# Notebook: remodelling a helical minibinder against a chromosome-organising protein

The target is the organiser of macrodomain of Terminus of chromosome, from a Gammaproteobacteria bacterium. The binder is a 68-residue helical minibinder.

Target sequence: MTIEKITMADQFYATQWLHVMLNKDDWLSSQIDQVVKARDEFKKICLANTPDRLNDFCKTWLSPTQWAELDKTITAARERRKSTAEQDEHHAGVNLTHRAKFILERLSKQYDCSISDVIEQHLVDRVNCDLPSN

Starting binder sequence: SDPLEELRARFDAGEDLDRDEVHRILMEEFLALNAQPQTPAMRRYIQAFSDSGGVLLDEVLERERAAS

In silico complex, binder last:
Amino acid sequence: MTIEKITMADQFYATQWLHVMLNKDDWLSSQIDQVVKARDEFKKICLANTPDRLNDFCKTWLSPTQWAELDKTITAARERRKSTAEQDEHHAGVNLTHRAKFILERLSKQYDCSISDVIEQHLVDRVNCDLPSN
Amino acid sequence: SDPLEELRARFDAGEDLDRDEVHRILMEEFLALNAQPQTPAMRRYIQAFSDSGGVLLDEVLERERAAS
């Protein structure tokens, strides 16, 4: 086992990921009684979760392969948080604060469109300036 | 109201937030969002919510550490 214990800093992401994966068909186990039991145990901890309870749950229920999947998720989340905290969008043409990105994603969800669409369709009238055209 | 925006405002105002309460509030909203239809826009929003919530929790934990 090369995966470290889930830390306090990773708790929120790990809990969210486990919620999603435990509700997938056949991801945890082909034995339905085991899946039902694991889901029930997870419901008892997910809102009042501590790192110790979450690690105990994962030790009981996850295979080494499933631990490796969890480690990938935690690693990706750490990288996204690090980039956001430094306000560094390596491949974006625009440097946005984390809060600005959250607001744009919220509007994108509300109108079921892209962030570009949000900007072009909902903010252009507020700028009251000529838009570039070709 | 948006629970994350409210927690952020309290934290930025200097209030000492309880990390377990913050986790519970954010997880409750996450579960509510996952109960809605999962369109691509909703999935992107949930990712942004998760990243924003994670940043807030990191900051709460860091302030706790600095105060001890």
């Amino acid at each position: 086992m090369t995966i470290e214990k889930i830390t306090m800093a990773d708790q929120f992401y790990a809990t969210q990921w486990l919620h999603v994966m435990l509700n997938k068909d056949d991801w945890l186990s082909s034995q339905i009684d085991q899946v039902v039991k694991a889901r029930d145990e997870f419901k008892k901890i997910c809102l009042a979760n501590t790192p110790d309870r979450l690690n105990d749950f994962c030790k009981t229920w996850l295979s080494p392969t499933q631990w490796a999947e969890l480690d990938k998720t935690i690693t990706a989340a750490r990288e996204r948080r690090k980039s956001t905290a430094e306000q560094d969008e390596h491949h974006a043409g625009v440097n946005l604060t984390h809060r600005a990105k959250f607001i744009l994603e919220r509007l994108s969800k509300q109108y079921d469109c892209s962030i570009s669409d949000v900007i072009e369709q909902h903010l252009v009238d507020r700028v009251n300036c000529d838009l570039p055209s070709n | 109201s948006d629970p994350l925006e409210e927690l952020r405002a309290r934290f930025d105002a200097g209030e000492d937030l309880d990390r377990d309460e913050v986790h519970r509030i954010l997880m409750e909203e996450f579960l509510a969002l996952n109960a809605q239809p999962q369109t691509p826009a909703m999935r992107r929003y949930i990712q942004a919510f998760s990243d924003s919530g994670g940043v807030l929790l990191d900051e709460v934990l860091e302030r706790e550490r600095a105060a001890s």

Every structure and every outcome below is computed, not measured: the calls come from predicted interfaces, and whether any of these designs really binds is unknown.

In the starting model, binder helices 2 and 3 lie against a target surface of mixed character. Target F12 is its greasy centre, touched by binder H23, L26, M27 and L57. On one side sit target Q16 and H19, next to binder F30 and L31. On another, target C46, L47 and N49 form a loop beside binder H23 and E28. Target R80 and R81 supply positive charge, and binder D51 and D58 each form a salt bridge there, D51 with R80 and D58 with R81. Further off, binder residues including E5, R44 and Y45 reach a second target patch around R99, F102 and R106.

Each mutant is built on the incumbent, the best design so far, and compared with it.

## 1. F30W

Binder F30 sits on helix 2 and packs against target Q16 and H19. The mutation exchanges one aromatic side chain for a larger one that also carries an N-H group.

With F30W, predicted binding improves, and the mutation is carried forward. In the model W30 keeps both old contacts, adds packing on target V20 and forms a hydrogen bond to Q16. The likely reason is that tryptophan covers more surface while offering a polar group to a polar neighbour.

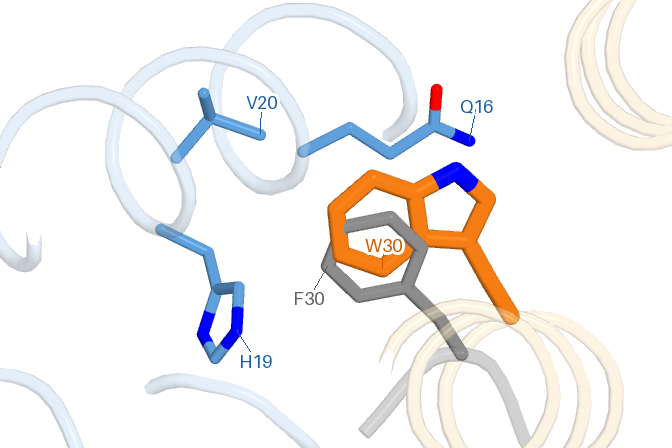
Close-up of F30W with target residues Q16, H19 and V20; the old side chain is gray, the new one orange and the target's residues blue. Dashes in these pictures mark polar contacts in a single prediction; a bond that most other predictions lack is treated as absent in the text.

## 2. D51Y

Binder D51, on helix 3, packs on target R80 and forms a salt bridge with it. Tyrosine brings bulk and a hydroxyl but no negative charge.

Looked at D51Y today. Predicted call: reduces binding. The incumbent stays. Y51 finds new partners, packing on target R81, T84 and H98 with a hydrogen bond to H98, but the salt bridge to R80 is gone. Binder V55 also loses its contacts with T84 and A85, and binder L31 its contact with C46. The new contacts probably do not repay the lost charge pairing.

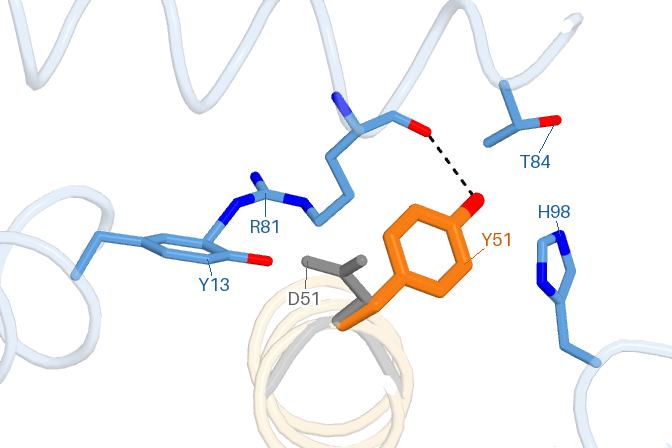
Close-up of D51Y, with the old binder laid onto the new pose and target residues Y13, R81, T84 and H98 drawn.

## 3. R24S and D58K

Binder R24, on helix 2, makes only marginal contact with target L47. Binder D58, on helix 3, packs on target R81 and holds a salt bridge with it. This mutant shortens the first side chain and reverses the charge of the second.

Due to R24S and D58K together, the modelled interaction is badly undermined, and the incumbent stays. The prediction settles on no reliable placement, so new contacts cannot be read. A plausible reason is that K58 would put positive charge near the positive R81, though the pair of mutations does not isolate it.

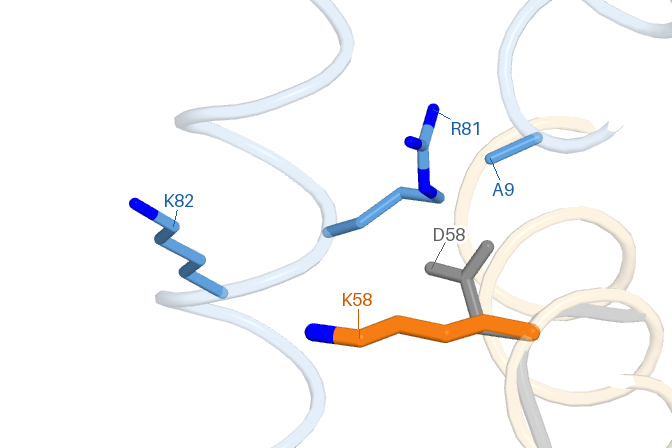
Close-up of D58K, with the variant laid onto the earlier design's pose and target residues A9, R81 and K82 drawn.

## 4. H23A and V55F

Binder H23, on helix 2, packs on target Q11 and F12. Binder V55, on helix 3, packs on target R81, T84 and A85. One side chain shrinks to a methyl group while the other grows into an aromatic ring.

Entry for H23A with V55F; relative to the incumbent, predicted binding deteriorates sharply. The incumbent stays. No trustworthy pose emerges. Alanine is probably too small to replace the histidine's packing, but the larger F55 could equally be at fault.

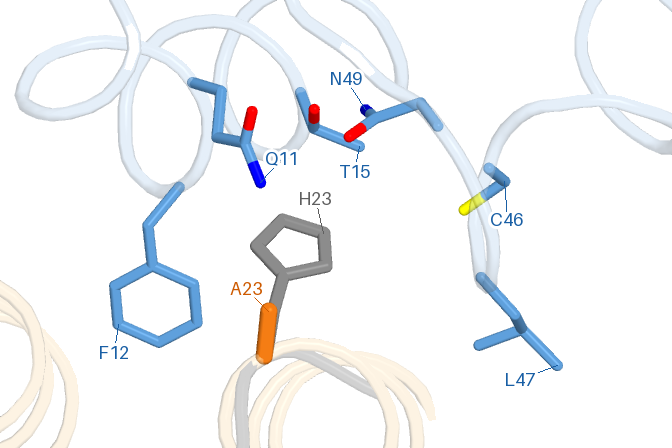
Close-up of H23A, with the variant laid onto the earlier design's pose and target residues Q11, F12, T15, C46, L47 and N49 drawn.

## 5. D51L

Back to binder D51 and its salt bridge with target R80, this time with a purely greasy replacement of similar size.

Following D51L, the complex with the target is predicted to be far less stable, and the incumbent stays. The model gives no dependable pose. As this is a single mutation, the loss belongs to position 51. Neither leucine nor the tyrosine tried earlier can pair with R80 through a negative charge, which is the likeliest common fault.

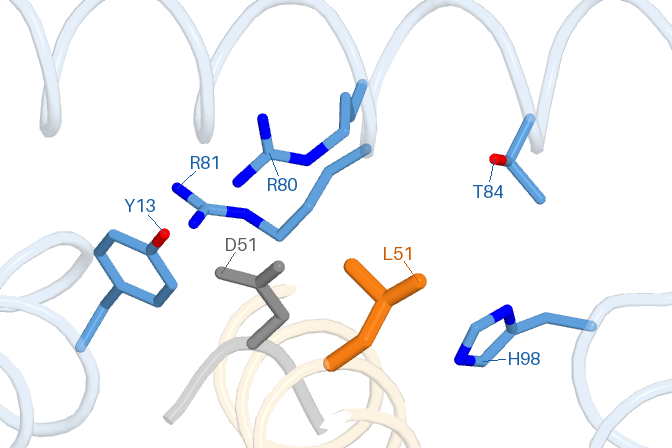
Close-up of D51L with target residues Y13, R80, R81, T84 and H98.

## 6. R24K and L57A

Binder R24 still only grazes target L47, and lysine keeps its positive charge. Binder L57, on helix 3, packs on target F12, and alanine removes most of its side chain.

With R24K and L57A, predicted binding weakens by a large margin. The incumbent stays. Again the pose is too uncertain to read contacts from. Lost greasy bulk against F12 is the more natural suspect, since R24K preserves charge, but the two mutations are not separated.

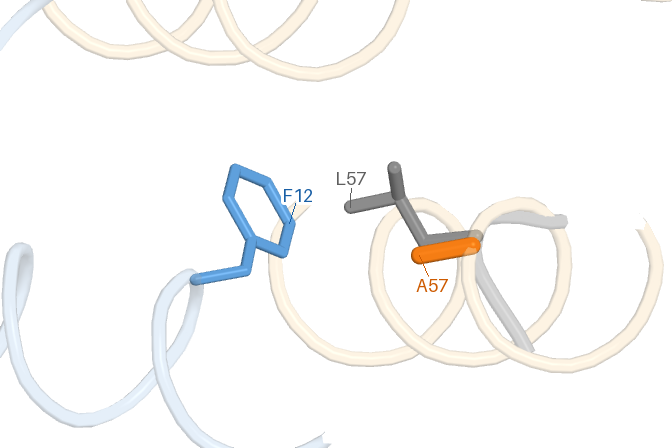
Close-up of L57A, with the variant laid onto the earlier design's pose and target residue F12 drawn.

## 7. H23Y and L31F

Binder H23 packs on target Q11 and F12. Binder L31, one of its helix 2 neighbours, packs on target H19 and C46. Both mutations install larger aromatic side chains.

Looked at H23Y with L31F today. Predicted call: enhances binding. Both are carried forward. Y23 keeps Q11 and F12, extends its packing to target L47, A48 and N49, and forms hydrogen bonds to T15 and to the backbone of C46. F31 keeps its old contacts and adds L47. The gain probably reflects wider aromatic cover plus a hydroxyl at position 23, with the shares of the two mutations unknown.

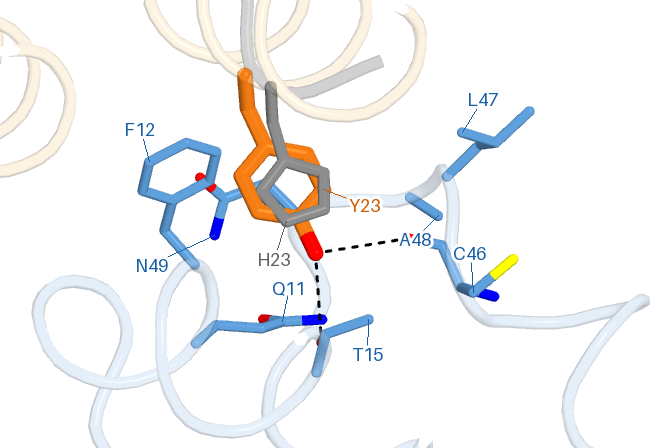
Close-up of H23Y with target residues Q11, F12, T15, C46, L47, A48 and N49.

## 8. E5K, R24F, L26F and E28W

Four mutations come together. Binder E5, on helix 1, has no steady target contact in the incumbent, and R24 only grazes target L47. On helix 2, L26 packs on target F12 and E28 on target L47. The set reverses one charge and adds three aromatic rings.

Due to this set, the modelled interaction is heavily undermined, and the incumbent stays. No reliable pose is found, so the contacts cannot show which mutation does the damage. Three bulky rings on one helix may simply be too much to accommodate.

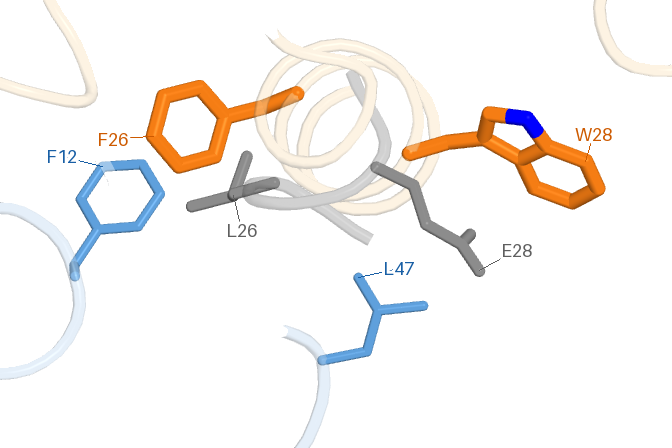
Close-up of E28W and L26F, with the variant laid onto the earlier design's pose and target residues F12 and L47 drawn.

## 9. I25R and M27L

Binder I25, on helix 2, has no steady target contact. Binder M27, two residues on, packs on target F12, T15, Q16 and L47. The mutant places a charge at 25 and a shorter, branched greasy side chain at 27.

Entry for I25R with M27L; relative to the incumbent, predicted binding deteriorates markedly. The incumbent stays. The binder shifts in the model, and neither R25 nor L27 has a steady target contact. Binder Y23 loses target A48 and N49, and F31 loses L47. The displaced pose accounts for the lost packing, but not for which mutation causes the shift.

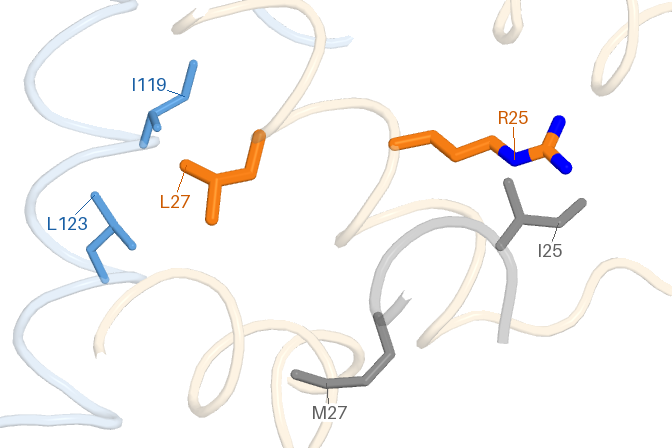
Close-up of M27L and I25R, with the old binder laid onto the new pose and target residues I119 and L123 drawn.

## 10. M27L

The same mutation at position 27 now stands alone. The incumbent's M27 spans target F12, T15, Q16 and L47.

Following M27L, the complex is predicted to be less stable, though the drop is smaller than when I25R came along. The incumbent stays. L27 keeps F12, T15 and L47 but loses Q16, and the pose moves enough for binder Y23 to lose A48. Leucine's shorter reach is a reasonable explanation. The comparison also suggests that I25R adds harm of its own.

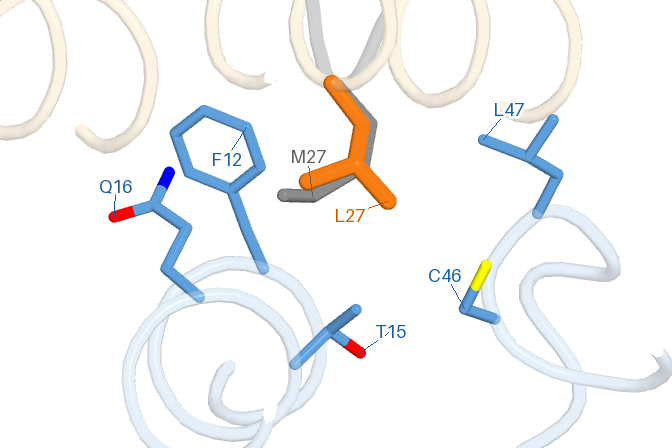
Close-up of M27L, with the old binder laid onto the new pose and target residues F12, T15, Q16, C46 and L47 drawn.

## 11. Y23I and F31A

Binder Y23 packs on target Q11, F12, L47, A48 and N49, with hydrogen bonds to T15 and the backbone of C46. Binder F31 packs on H19, C46 and L47. This mutant removes both aromatic rings.

With Y23I and F31A, predicted binding weakens severely, and the incumbent stays. The model offers no confident placement. Isoleucine cannot make the tyrosine's hydrogen bonds and alanine leaves little to pack, so both losses may contribute.

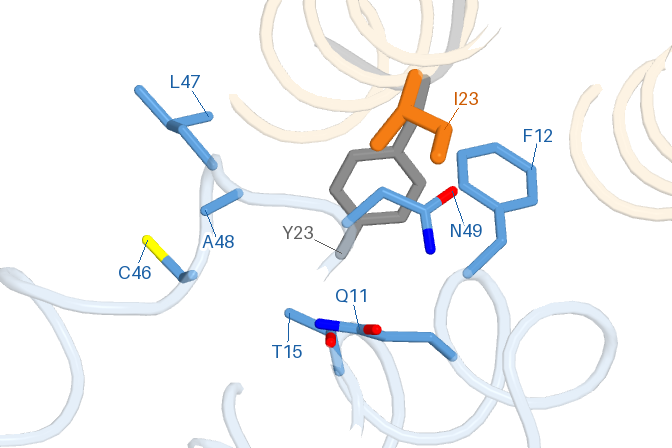
Close-up of Y23I, with the variant laid onto the earlier design's pose and target residues Q11, F12, T15, C46, L47, A48 and N49 drawn.

## 12. W30N, N34H, S52K and G53I

Binder W30 packs on target Q16, H19 and V20 and hydrogen-bonds to Q16. The other three residues sit at the margins: N34 near target H19, S52 near T84 and G53 near F12.

Looked at these four mutations today. Predicted call: reduces binding, by a wide margin. The incumbent stays. With no settled pose, individual effects cannot be sorted out. Replacing a large aromatic side chain with small, polar asparagine is a likely contributor.

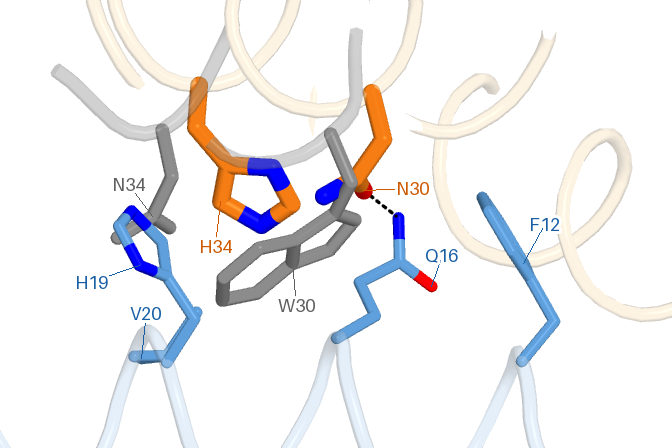
Close-up of W30N and N34H with target residues F12, Q16, H19 and V20.

## 13. R19Y, D20A, M27Q and S52Q

Binder R19, at the start of helix 2, packs on target M8. D20 lies close to target N49, M27 packs on F12, T15, Q16 and L47, and S52 skirts T84.

Due to these four mutations, the predicted interaction is reinforced, and all are carried forward. Y19 packs on M8 and N49 and hydrogen-bonds to the backbone of M8. Q27 keeps F12, T15 and L47 and forms hydrogen bonds to Q16 and to the backbone of F12. A20 and Q52 stay marginal, and binder Y23 loses N49. The added polar contacts at 19 and 27 are the likeliest source of the gain, though no single mutation can claim it.

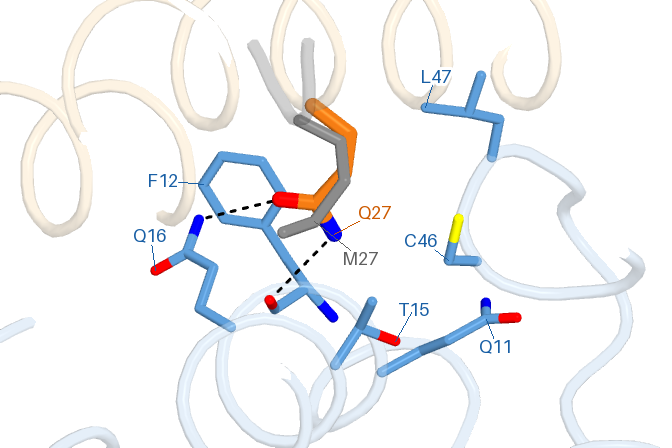
Close-up of M27Q with target residues Q11, F12, T15, Q16, C46 and L47.

## 14. G54N and L57I

Binder G54, on helix 3, lies near target F12, Y13 and R81, while L57 packs on F12. The mutant gives the glycine a polar side chain and changes the shape of the leucine.

Entry for G54N with L57I; relative to the incumbent, predicted binding deteriorates greatly. The incumbent stays. Yet the contact picture looks richer: N54 packs on F12 and R81 and hydrogen-bonds to the backbone of A9, I57 still packs on F12, and binder Y19 gains a hydrogen bond to Q11. The contacts do not explain this result.

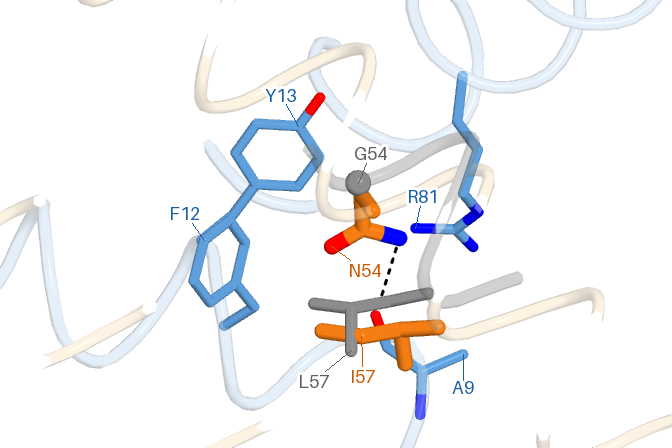
Close-up of G54N and L57I with target residues A9, F12, Y13 and R81.

## 15. Y23H and Q27L

Binder Y23 packs on target Q11, F12, L47 and A48 and hydrogen-bonds to T15 and the C46 backbone. Q27 hydrogen-bonds to Q16 and the F12 backbone. This mutant restores the original histidine at 23 and puts leucine at 27.

Following Y23H and Q27L, the complex is predicted to be less stable, and the incumbent stays. H23 keeps only Q11 and F12. L27 still packs on F12, T15 and L47, but without hydrogen bonds. Losing polar contacts at both positions probably matters, in unknown proportion.

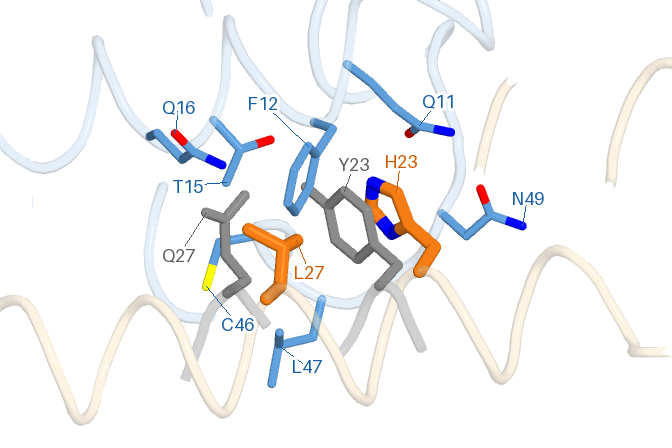
Close-up of Q27L and Y23H with target residues Q11, F12, T15, Q16, C46, L47 and N49.

## 16. Q27S and W30F

Binder Q27 and W30 both hydrogen-bond to target Q16, from different turns of helix 2. Serine is a much shorter polar side chain, and phenylalanine restores the starting residue at 30.

With Q27S and W30F, predicted binding weakens by a large amount. The incumbent stays. S27 merely grazes F12 and L47, while F30 packs on Q16 and V20 but loses H19. Both hydrogen bonds to Q16 disappear, a plausible joint cause.

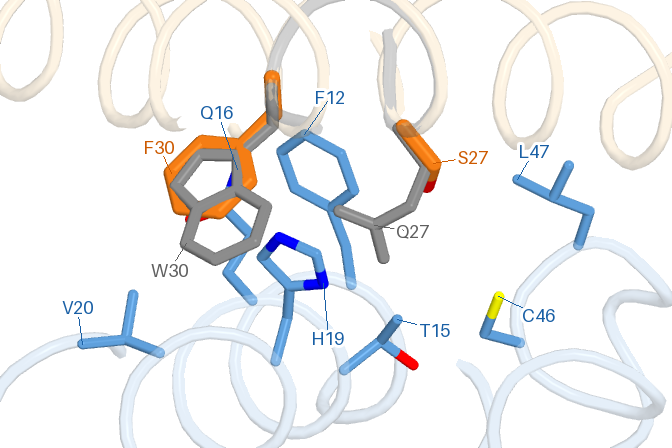
Close-up of Q27S and W30F with target residues F12, T15, Q16, H19, V20, C46 and L47.

## 17. N34Y and Y45I

Binder N34, near the end of helix 2, only brushes target H19 and V20. Binder Y45, on helix 3, has no steady target contact in the incumbent.

Looked at N34Y with Y45I today. Predicted call: does essentially nothing to binding, so the incumbent stays. Y34 now packs on H19 and V20, while I45 remains without a steady contact. The extra packing may add little at this edge, or a small gain may be cancelled by the other mutation.

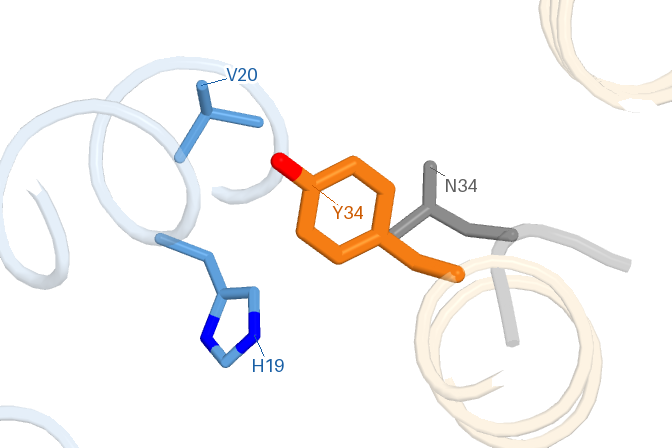
Close-up of N34Y with target residues H19 and V20.

## The best design

The incumbent after the last mutant is the design from entry 13. It carries F30W, H23Y, L31F, R19Y, D20A, M27Q and S52Q, and its predicted binding is far better than the starting design's.

Final binder sequence: SDPLEELRARFDAGEDLDYAEVYRILQEEWFALNAQPQTPAMRRYIQAFSDQGGVLLDEVLERERAAS

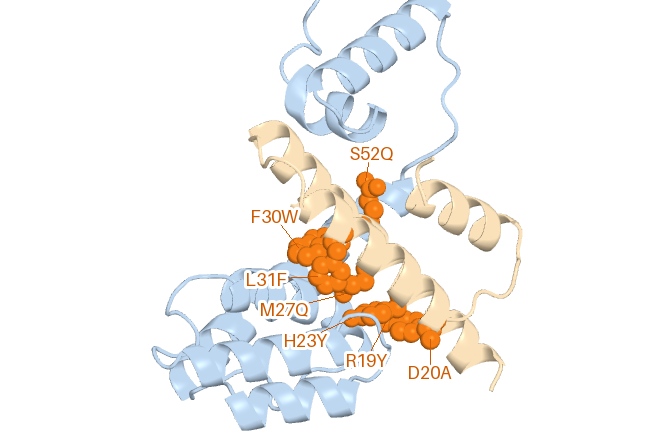
The whole final complex, with the target pale blue, the binder pale orange and the side chains that differ from the start shown as orange spheres.

## What this target wants from a binder

The final modelled interface rests on binder helices 2 and 3. The predictions favor an aromatic, hydrogen-bonding face on helix 2. Tryptophan at 30 has the clearest support, since F30W improves the prediction alone. Tyrosine at 23 suits target F12 and the C46–L47 loop, and phenylalanine at 31 extends that cover, but these two arrive together. At 27, a side chain long enough to reach target Q16 seems to help: leucine is worse than methionine on its own, and glutamine adds hydrogen bonds, though it arrives in a group. Tyrosine at 19 is promising with the same reservation.

On helix 3, the predictions favor keeping aspartate at 51 to pair with target R80, as both single replacements fail to match it. Aspartate at 58, facing target R81, probably deserves the same care, though its only test is shared with another mutation. Leucine at 57 is best left alone, because alanine and isoleucine both appear in much weaker mutants, each with a partner mutation.

What to avoid, on these predictions, is losing negative charge opposite the target's arginines, trimming the side chains around F12, and adding several bulky rings to helix 2 at once. A charge at position 25 also looks risky, even though that residue does not touch the target. Finally, more contacts do not guarantee a better prediction, as G54N with L57I shows.